The target is cytochrome C biogenesis protein CcdA.

Target sequence: MEARAHIVVFITTATAEEAQRIANILVSGRKAACVNIVPQVHSRFWWRGKIDSADEALLVVKTKAALLDKLIGLVKENHSYEVPEIVALPIVGGNPDYLQWLDDETE

Starting minibinder sequence: SLSDEEEARIIERLLVQAVLTDSDAERVKLVKRIHKVVKDDAGYERFFAIAERARARLEEALAKASGEDAERVEAMLRHLDGVVTPLKRIPR

Computed backbone of the complex, before any changes:
Amino acid sequence: MEARAHIVVFITTATAEEAQRIANILVSGRKAACVNIVPQVHSRFWWRGKIDSADEALLVVKTKAALLDKLIGLVKENHSYEVPEIVALPIVGGNPDYLQWLDDETE
Amino acid sequence: SLSDEEEARIIERLLVQAVLTDSDAERVKLVKRIHKVVKDDAGYERFFAIAERARARLEEALAKASGEDAERVEAMLRHLDGVVTPLKRIPR
């Protein structure tokens, strides 16, 4: 993934409160330009040989690929999970004014 | 090195602290301490048993509560989820 590429990062947290705290850390540290918070998602997953569920929260992070490794480290440091869900997808295009703003607000 | 009884007491103390605090950052620190205590399957079984008993007591309290008391018990149930879910979301 090119260093100048823009990405969306999905991060799942145990609660909306955790999502808010992590979002603030990412934005204030300039590792994300914007973070949307979905305060409740209904997760289903395999656990101990059975399908289990939890109500979690979802962060939708907008940033650039060059910051991904630092973002992952910062999230892991502040996340309640031992192995947090942090998955990046490329932004294949978008409003150039928005993408420029994304670049301007991240370090 | 800890007996099962000692481990269970530590888990209960950490769980109660995590449920009661209004600080998400402190709750995450307490969850990380629980991860260090409950390293094996037996420890996780004890944790989930303790957490289910705590949930049952909180749900019973919520059924009897109103107004601000109900709001406080609802907050404690959310805090309990903030401890339980991280312990479930371990790749195994």
């Amino acid at each position: 993934m090119e260093a100048r590429a823009h990405i969306v990062v999905f991060i799942t947290t145990a609660t909306a409160e955790e999502a808010q705290r992590i979002a603030n850390i990412l934005v204030s540290g300039r590792k994300a330009a914007c973070v949307n918070i979905v305060p409740q998602v209904h997760s289903r997953f395999w656990w101990r040989g059975k399908i289990d569920s939890a109500d979690e929260a979802l962060l939708v992070v907008k940033t650039k690929a060059a910051l991904l490794d630092k973002l992952i480290g910062l999230v892991k440091e502040n996340h309640s999970y031992e192995v947090p869900e942090i998955v990046a997808l490329p932004i294949v295009g978008g409003n150039p004014d928005y993408l420029q703003w994304l670049d301007d607000e991240t370090e | 090195s800890l007996s099962d009884e000692e481990e269970a007491r530590i888990i209960e103390r950490l769980l109660v602290q995590a449920v009661l605090t209004d600080s998400d950052a402190e709750r995450v620190k307490l969850v990380k301490r629980i991860h260090k205590v409950v390293k094996d399957d037996a420890g996780y079984e004890r944790f989930f048993a303790i957490a289910e008993r705590a949930r049952a007591r909180l749900e019973e309290a919520l059924a009897k509560a109103s107004g601000e008391d109900a709001e406080r018990v609802e907050a404690m149930l959310r805090h309990l989820d903030g401890v339980v879910t991280p312990l479930k979301r371990i790749p195994r």

All structures and binding effects here are computed rather than measured, and may be mistaken.

How does changing the binder's Glu45 to Asp look for binding?

Prediction: Promising, as modelled binding improves. The shorter side chain on helix 3 keeps its salt bridge to the target's Arg48, and the binder's Asp41 now touches and pairs with that arginine too. Shortening one acid may let both share the positive charge. Asp45 is carried forward.

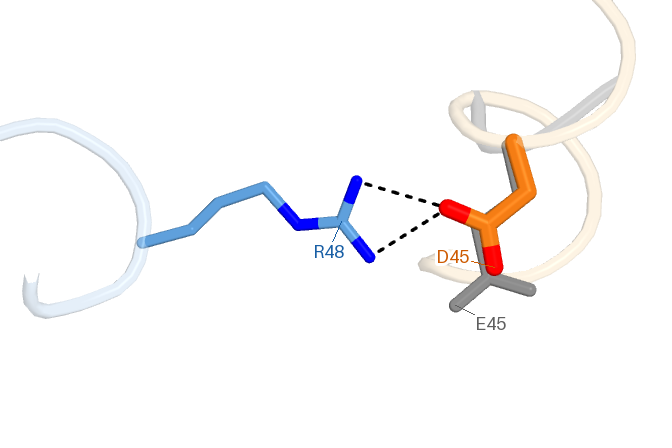
Glu45 to Asp beside the target's Arg48, with the old side chain gray, the new one orange and target residues blue. These views use one predicted model apiece and draw its polar contacts as dashes; the text follows the consensus of the predictions, so the two can differ.

How does a variant with Val31 to Ala and Lys32 to Tyr compare with the best design so far?

Prediction: It falls far short in computed affinity. Before the change, these helix 2 residues work side by side, Val31 resting on the target's Ser80 and Lys32 hydrogen bonding to the backbone of its His79. The variant cannot be placed reliably on the target, and neither mutation can be blamed alone.

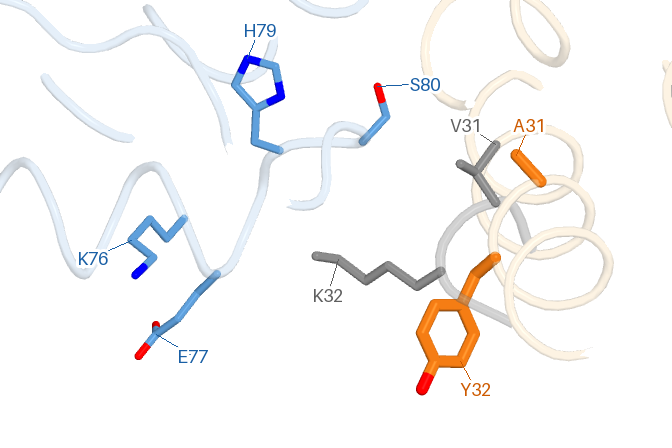
Val31 to Ala and Lys32 to Tyr, with the target's Lys76, Glu77, His79 and Ser80.

Do Val28 to Leu and Leu87 to Val together strengthen, weaken or preserve binding?

Prediction: They preserve it, by this estimate. On helix 2, Leu28 keeps contact with the target's Ser80 and also reaches its Asn78. Position 87, on helix 4, only grazes the target's Trp47 either way. Other contacts come and go without apparent net benefit, so neither mutation is kept.

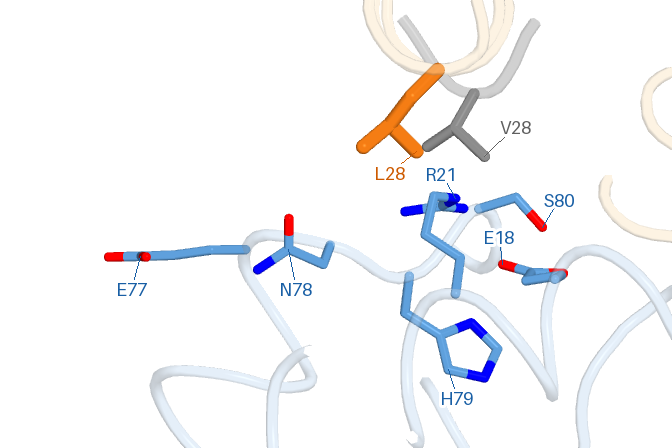
Val28 to Leu, with target residues including Asn78 and Ser80.

What is the expected affinity change for Ala25 to Asp?

Prediction: A decrease. Ala25, on helix 2, sits against the target's Arg21. An acid might seem a natural partner for arginine, but Asp25 forms no salt bridge and hardly touches it. The binder's Val31 also leaves the target's Ser80, suggesting that the helix fits less snugly.

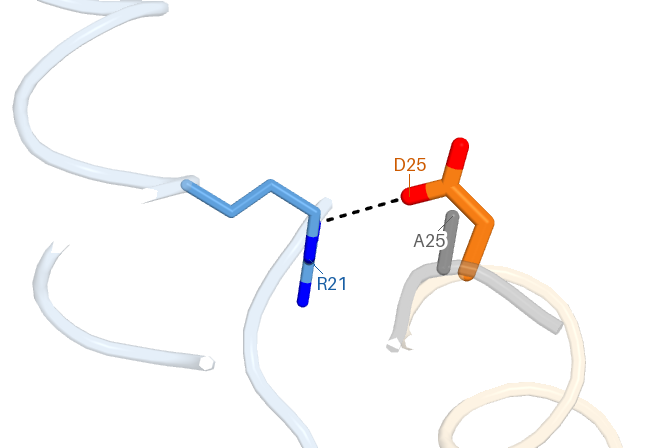
Ala25 to Asp beside the target's Arg21.

With Ala25 to Gly and Lys32 to Tyr, does the binder hold the target more tightly?

Prediction: No, computed binding is far weaker. No dependable pose emerges to show what becomes of the contacts with the target's Arg21 and His79. Both trials containing Tyr32 end this way, which casts suspicion on it, though it is not tested alone and glycine can itself destabilize a helix.

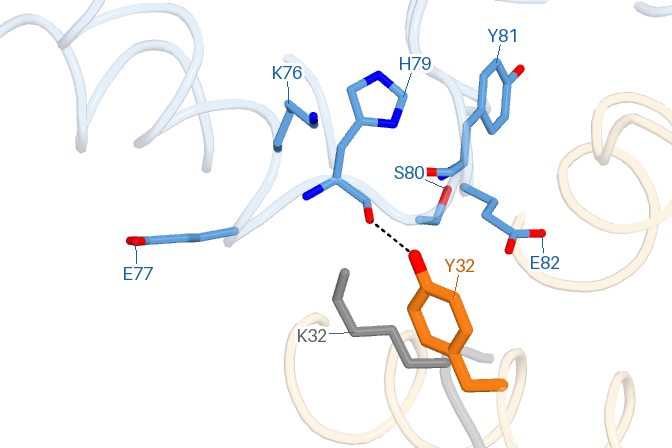
Lys32 to Tyr, with target residues including Lys76, His79 and Ser80.

Should we expect Ile90 to Ser to leave binding intact, or change it?

Prediction: Expect a change for the better. This position, in the loop after helix 4, only brushes the target's Trp47 and Glu82 before and after, so the contacts do not explain the gain. A small polar residue may simply suit a spot with little to bury against. Ser90 joins Asp45 in the best design so far.

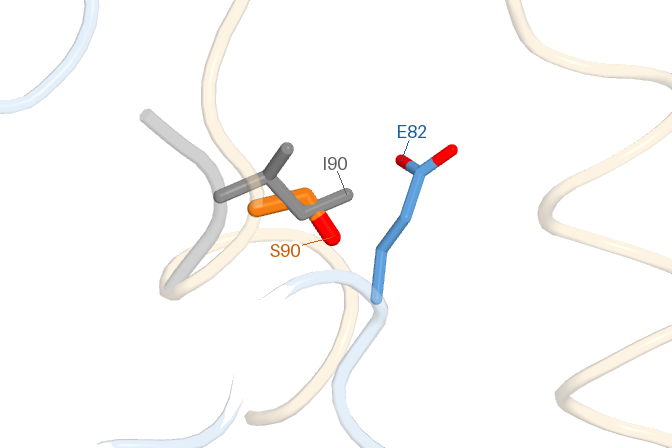
Ile90 to Ser near the target's Glu82.

How does Asp81 to His look for binding?

Prediction: Unremarkable, with modelled binding about the same. Asp81, on helix 4, has no lasting contact with the target, whereas histidine leans on the target's Asp55 and hydrogen bonds to the backbone there and at Ala14. The binder's Thr85, meanwhile, loses touch with the target's Glu56. New contacts need not bring a net gain, and Asp81 stays.

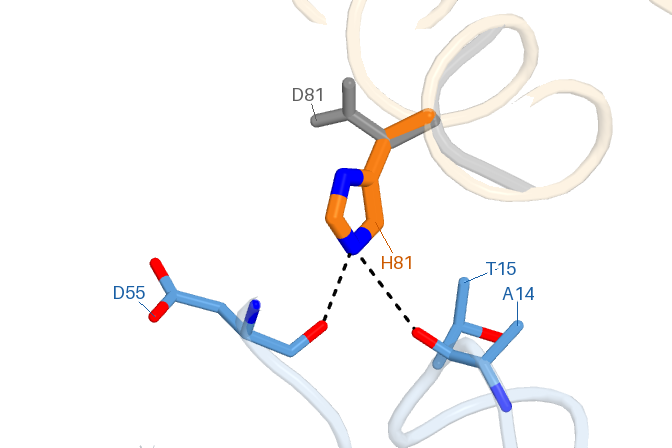
Asp81 to His, with the target's Ala14, Thr15 and Asp55.

How does Val28 to Gln compare in affinity with the best design so far?

Prediction: It is expected to fall far short. Valine rests on the target's Ser80, while glutamine also reaches Asn78 and His79 and bonds to the backbone of Glu77. However, the binder's Val31 and His35 lose their hold on Ser80, and its Lys88 loses a hydrogen bond to the target's Ser53. Since leucine is tolerated in an earlier pair, polarity is a likelier problem than size alone.

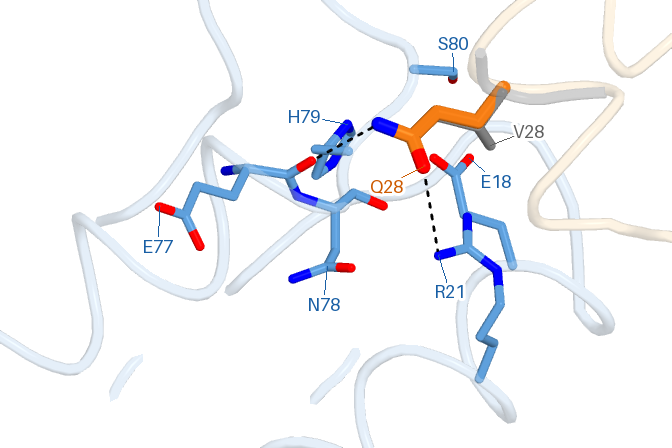
Val28 to Gln, with target residues including Glu77, Asn78, His79 and Ser80.

Does Asp24 to His strengthen, weaken or preserve binding?

Prediction: It weakens it, by this estimate. Asp24, on helix 2, faces mixed charges on the target, forming a salt bridge with Arg21 while lying against the like-charged Glu17 and Glu18. Histidine still touches Glu18 and Arg21 but gives up the salt bridge and the Glu17 contact, apparently with nothing to compensate.

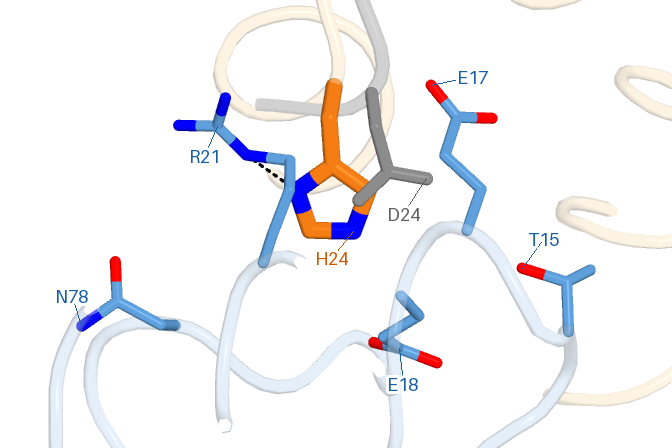
Asp24 to His, with target residues including Glu17, Glu18 and Arg21.

What affinity change is expected from Val28 to Gln combined with Lys32 to Asn?

Prediction: A large decrease. In the best design so far, Val28 meets the target's Ser80, and Lys32 bonds to the target backbone at Lys76 and His79. The variant has no trustworthy pose to compare. Gln28 is already very damaging alone, so the part played by Asn32 is unclear.

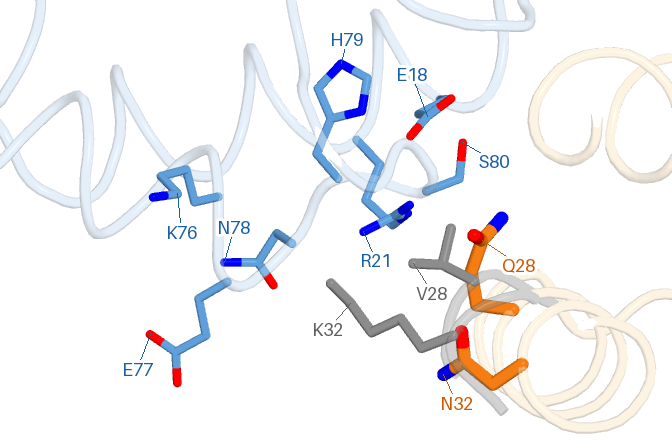
Val28 to Gln and Lys32 to Asn, with target residues including Lys76, His79 and Ser80.

Does a variant with Asp24 to Leu and Arg92 to Glu bind more tightly than the best design so far?

Prediction: No, modelled binding is much weaker. Leu24 still lies against the target's Glu17, Glu18 and Arg21, but cannot form the salt bridge. At the binder's tail, Arg92 skims the target's Trp47 and Arg48, whereas Glu92 makes no stable contact. Along helix 2, Val31 and His35 let go of the target's Ser80, and Lys32 of its Lys76. Either mutation, or both, could be responsible.

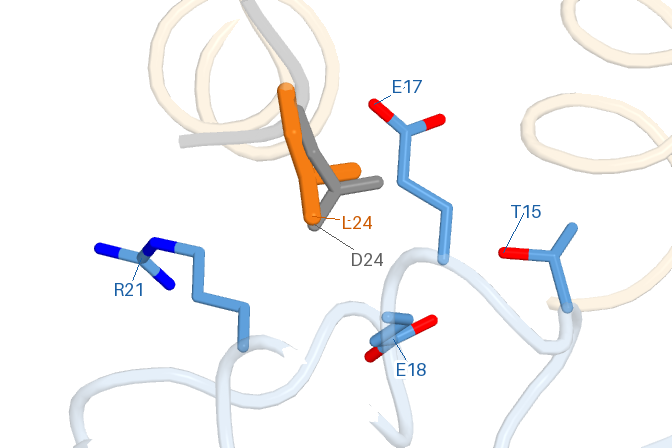
Asp24 to Leu, with the target's Thr15, Glu17, Glu18 and Arg21.

Should we expect Asp24 to Val plus Lys88 to His to leave binding intact, or change it?

Prediction: The computed change is for the better. Val24 keeps the packing against the target's Glu17, Glu18 and Arg21, shedding both the salt bridge and the repulsion from Glu17. On helix 4, His88 trades lysine's salt bridge to the target's Asp52 for a hydrogen bond and drops the bond to Ser53. It stays against the target's Phe45 and now meets Trp47, through both packing and a hydrogen bond from its own backbone.

The binder's Ser90 also gains hydrogen bonds to the target's Trp47 and Glu82, and the binder's His35 bonds to the Glu82 backbone. A ring at position 88 plausibly suits this aromatic patch, but the credit cannot be divided. Both mutations are carried forward.

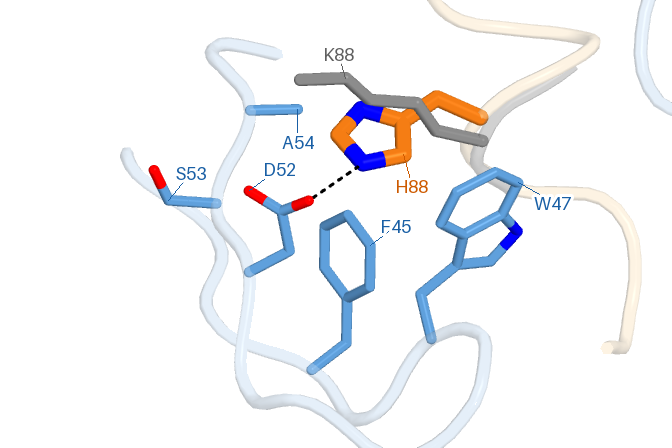
Lys88 to His, with target residues including Phe45, Trp47 and Asp52.

How do Phe48 to Leu and Arg92 to His look for binding?

Prediction: Poor, as modelled binding deteriorates. Phe48, on helix 3, rests against the target's Trp47, a contact leucine does not maintain. Arg92 by now lies along the target's Trp47 and Arg48, bonding backbone to backbone with the latter, while His92 keeps only Trp47. The binder's Arg89 also loses its salt bridge to the target's Glu85. Any of these losses could contribute.

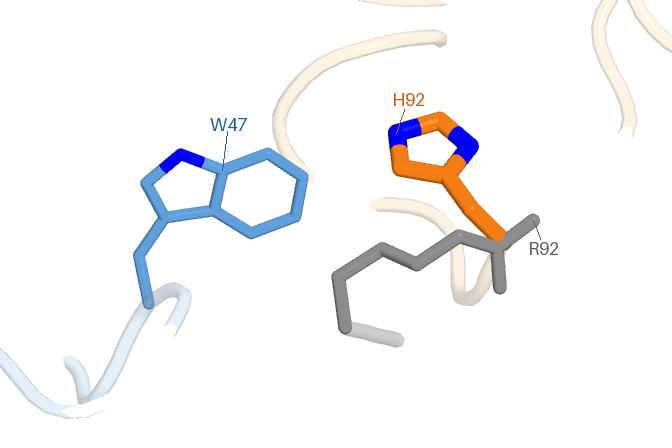
Arg92 to His beside the target's Trp47, with the old binder laid onto the new pose.

How does His35 to Arg measure up against the best design so far?

Prediction: It falls short in predicted affinity. His35, on helix 2, touches the target's Glu82 and hydrogen bonds to the backbone there and at Ser80. Arginine loses the Glu82 bond and forms no salt bridge in return. Nearby, the binder's Val31 leaves Ser80, and its Lys32 switches from the target's Lys76 and His79 to Glu77. Precise hydrogen bonding may matter more here than opposite charge.

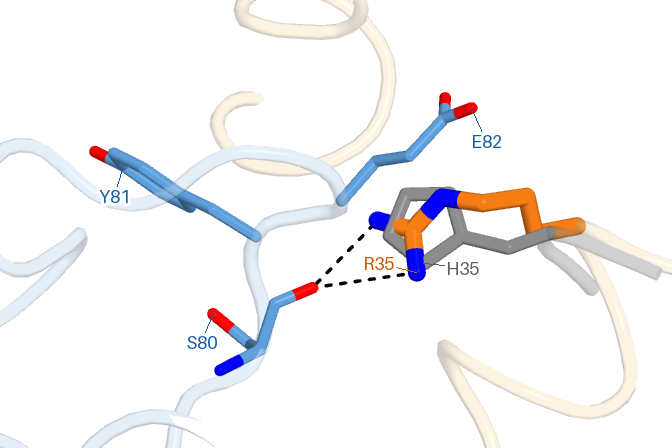
His35 to Arg, with the target's Ser80, Tyr81 and Glu82.

Is His35 to Phe likely to strengthen, weaken or preserve binding?

Prediction: Weaken it, by this estimate. Phenylalanine still sits against the target's Glu82, but its ring has no nitrogen to bond with the backbone of Ser80 or Glu82. Together with the arginine result, this suggests that histidine contributes well-placed polar atoms as well as shape.

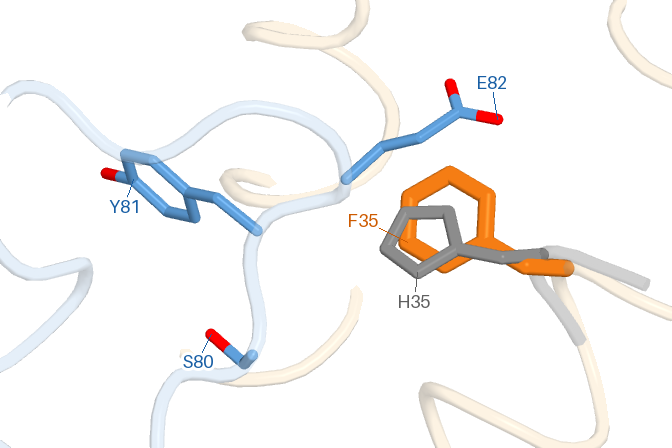
His35 to Phe, with the target's Ser80, Tyr81 and Glu82.

What is the expected affinity change for Asp41 to Glu with Leu87 to Met?

Prediction: A decrease. Glu41, on helix 3, keeps the salt bridge to the target's Arg48 but no longer nestles against it. Met87, like leucine, scarcely reaches the target's Trp47. Elsewhere, the binder's His35 loses its bond to the target's Glu82, and the binder's Arg92 slips off Trp47. The longer acid may fit less well, though neither mutation is tested separately.

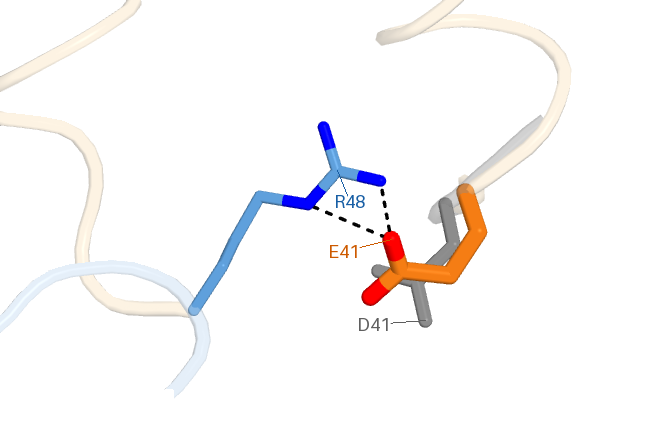
Asp41 to Glu beside the target's Arg48.

Does Ala25 to Lys give tighter binding than the best design so far?

Prediction: No, computed binding is essentially unchanged. Lysine keeps alanine's contact with the target's Arg21 despite bringing like charges together. Aspartate largely loses that contact and fares worse, so packing may count for more than charge here. Ala25 stays.

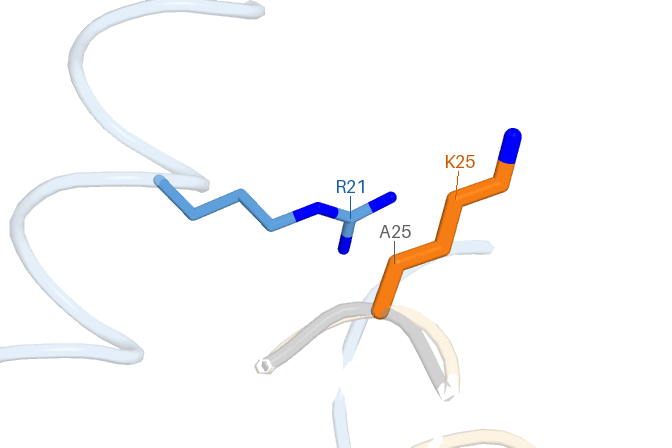
Ala25 to Lys beside the target's Arg21.

The best design overall combines Glu45 to Asp, Ile90 to Ser, Asp24 to Val and Lys88 to His. It is predicted to bind far better than the start, with a confidently modelled interface.

Final sequence: SLSDEEEARIIERLLVQAVLTDSVAERVKLVKRIHKVVKDDAGYDRFFAIAERARARLEEALAKASGEDAERVEAMLRHLDGVVTPLHRSPR

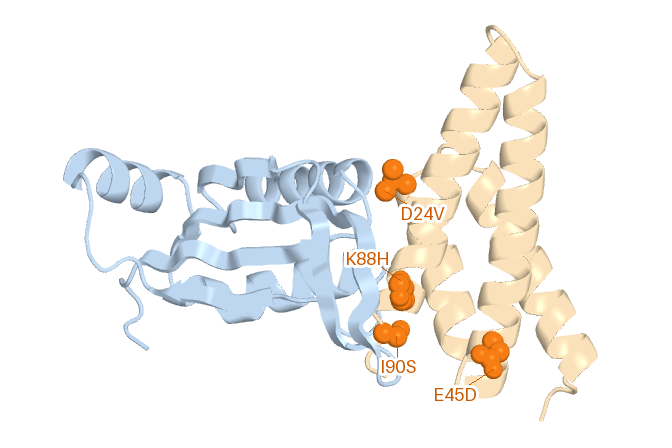
The final complex, with the target pale blue, the binder pale orange and side chains that differ from the start as orange spheres.

Along the binder's helix 2, the predictions favor compact nonpolar side chains: Val24 and Ala25 against the target's Arg21, and Val28 and Val31 against its Ser80. Next come hydrogen bonds to the target's backbone, from Lys32 to Lys76 and His79, and from His35 to Ser80 and Glu82. On helix 3, they favor short acids at 41 and 45 around the target's Arg48, with aromatic Tyr44 and Phe48 on its Trp47.

On helix 4, Thr85 and Pro86 cover the target's Ala14 and Tyr81, His88 sets a polar ring among its Phe45, Trp47 and Asp52, and Arg89 offers a positive charge to its Glu56 and Glu85. In the binder's tail, the predictions favor small, polar Ser90, with Pro91 on the target's Val83 and Arg92 along its Trp47 and Arg48.

The binder substitutions they disfavor are glutamine at 28, aspartate at 25, histidine at 24, and arginine or phenylalanine at 35. Replacing Lys32 also looks risky, though it is only tested in pairs. Above all, they favor keeping helix 2 seated around the target's Ser80, since every large predicted loss either disturbs those contacts or leaves no reliable pose.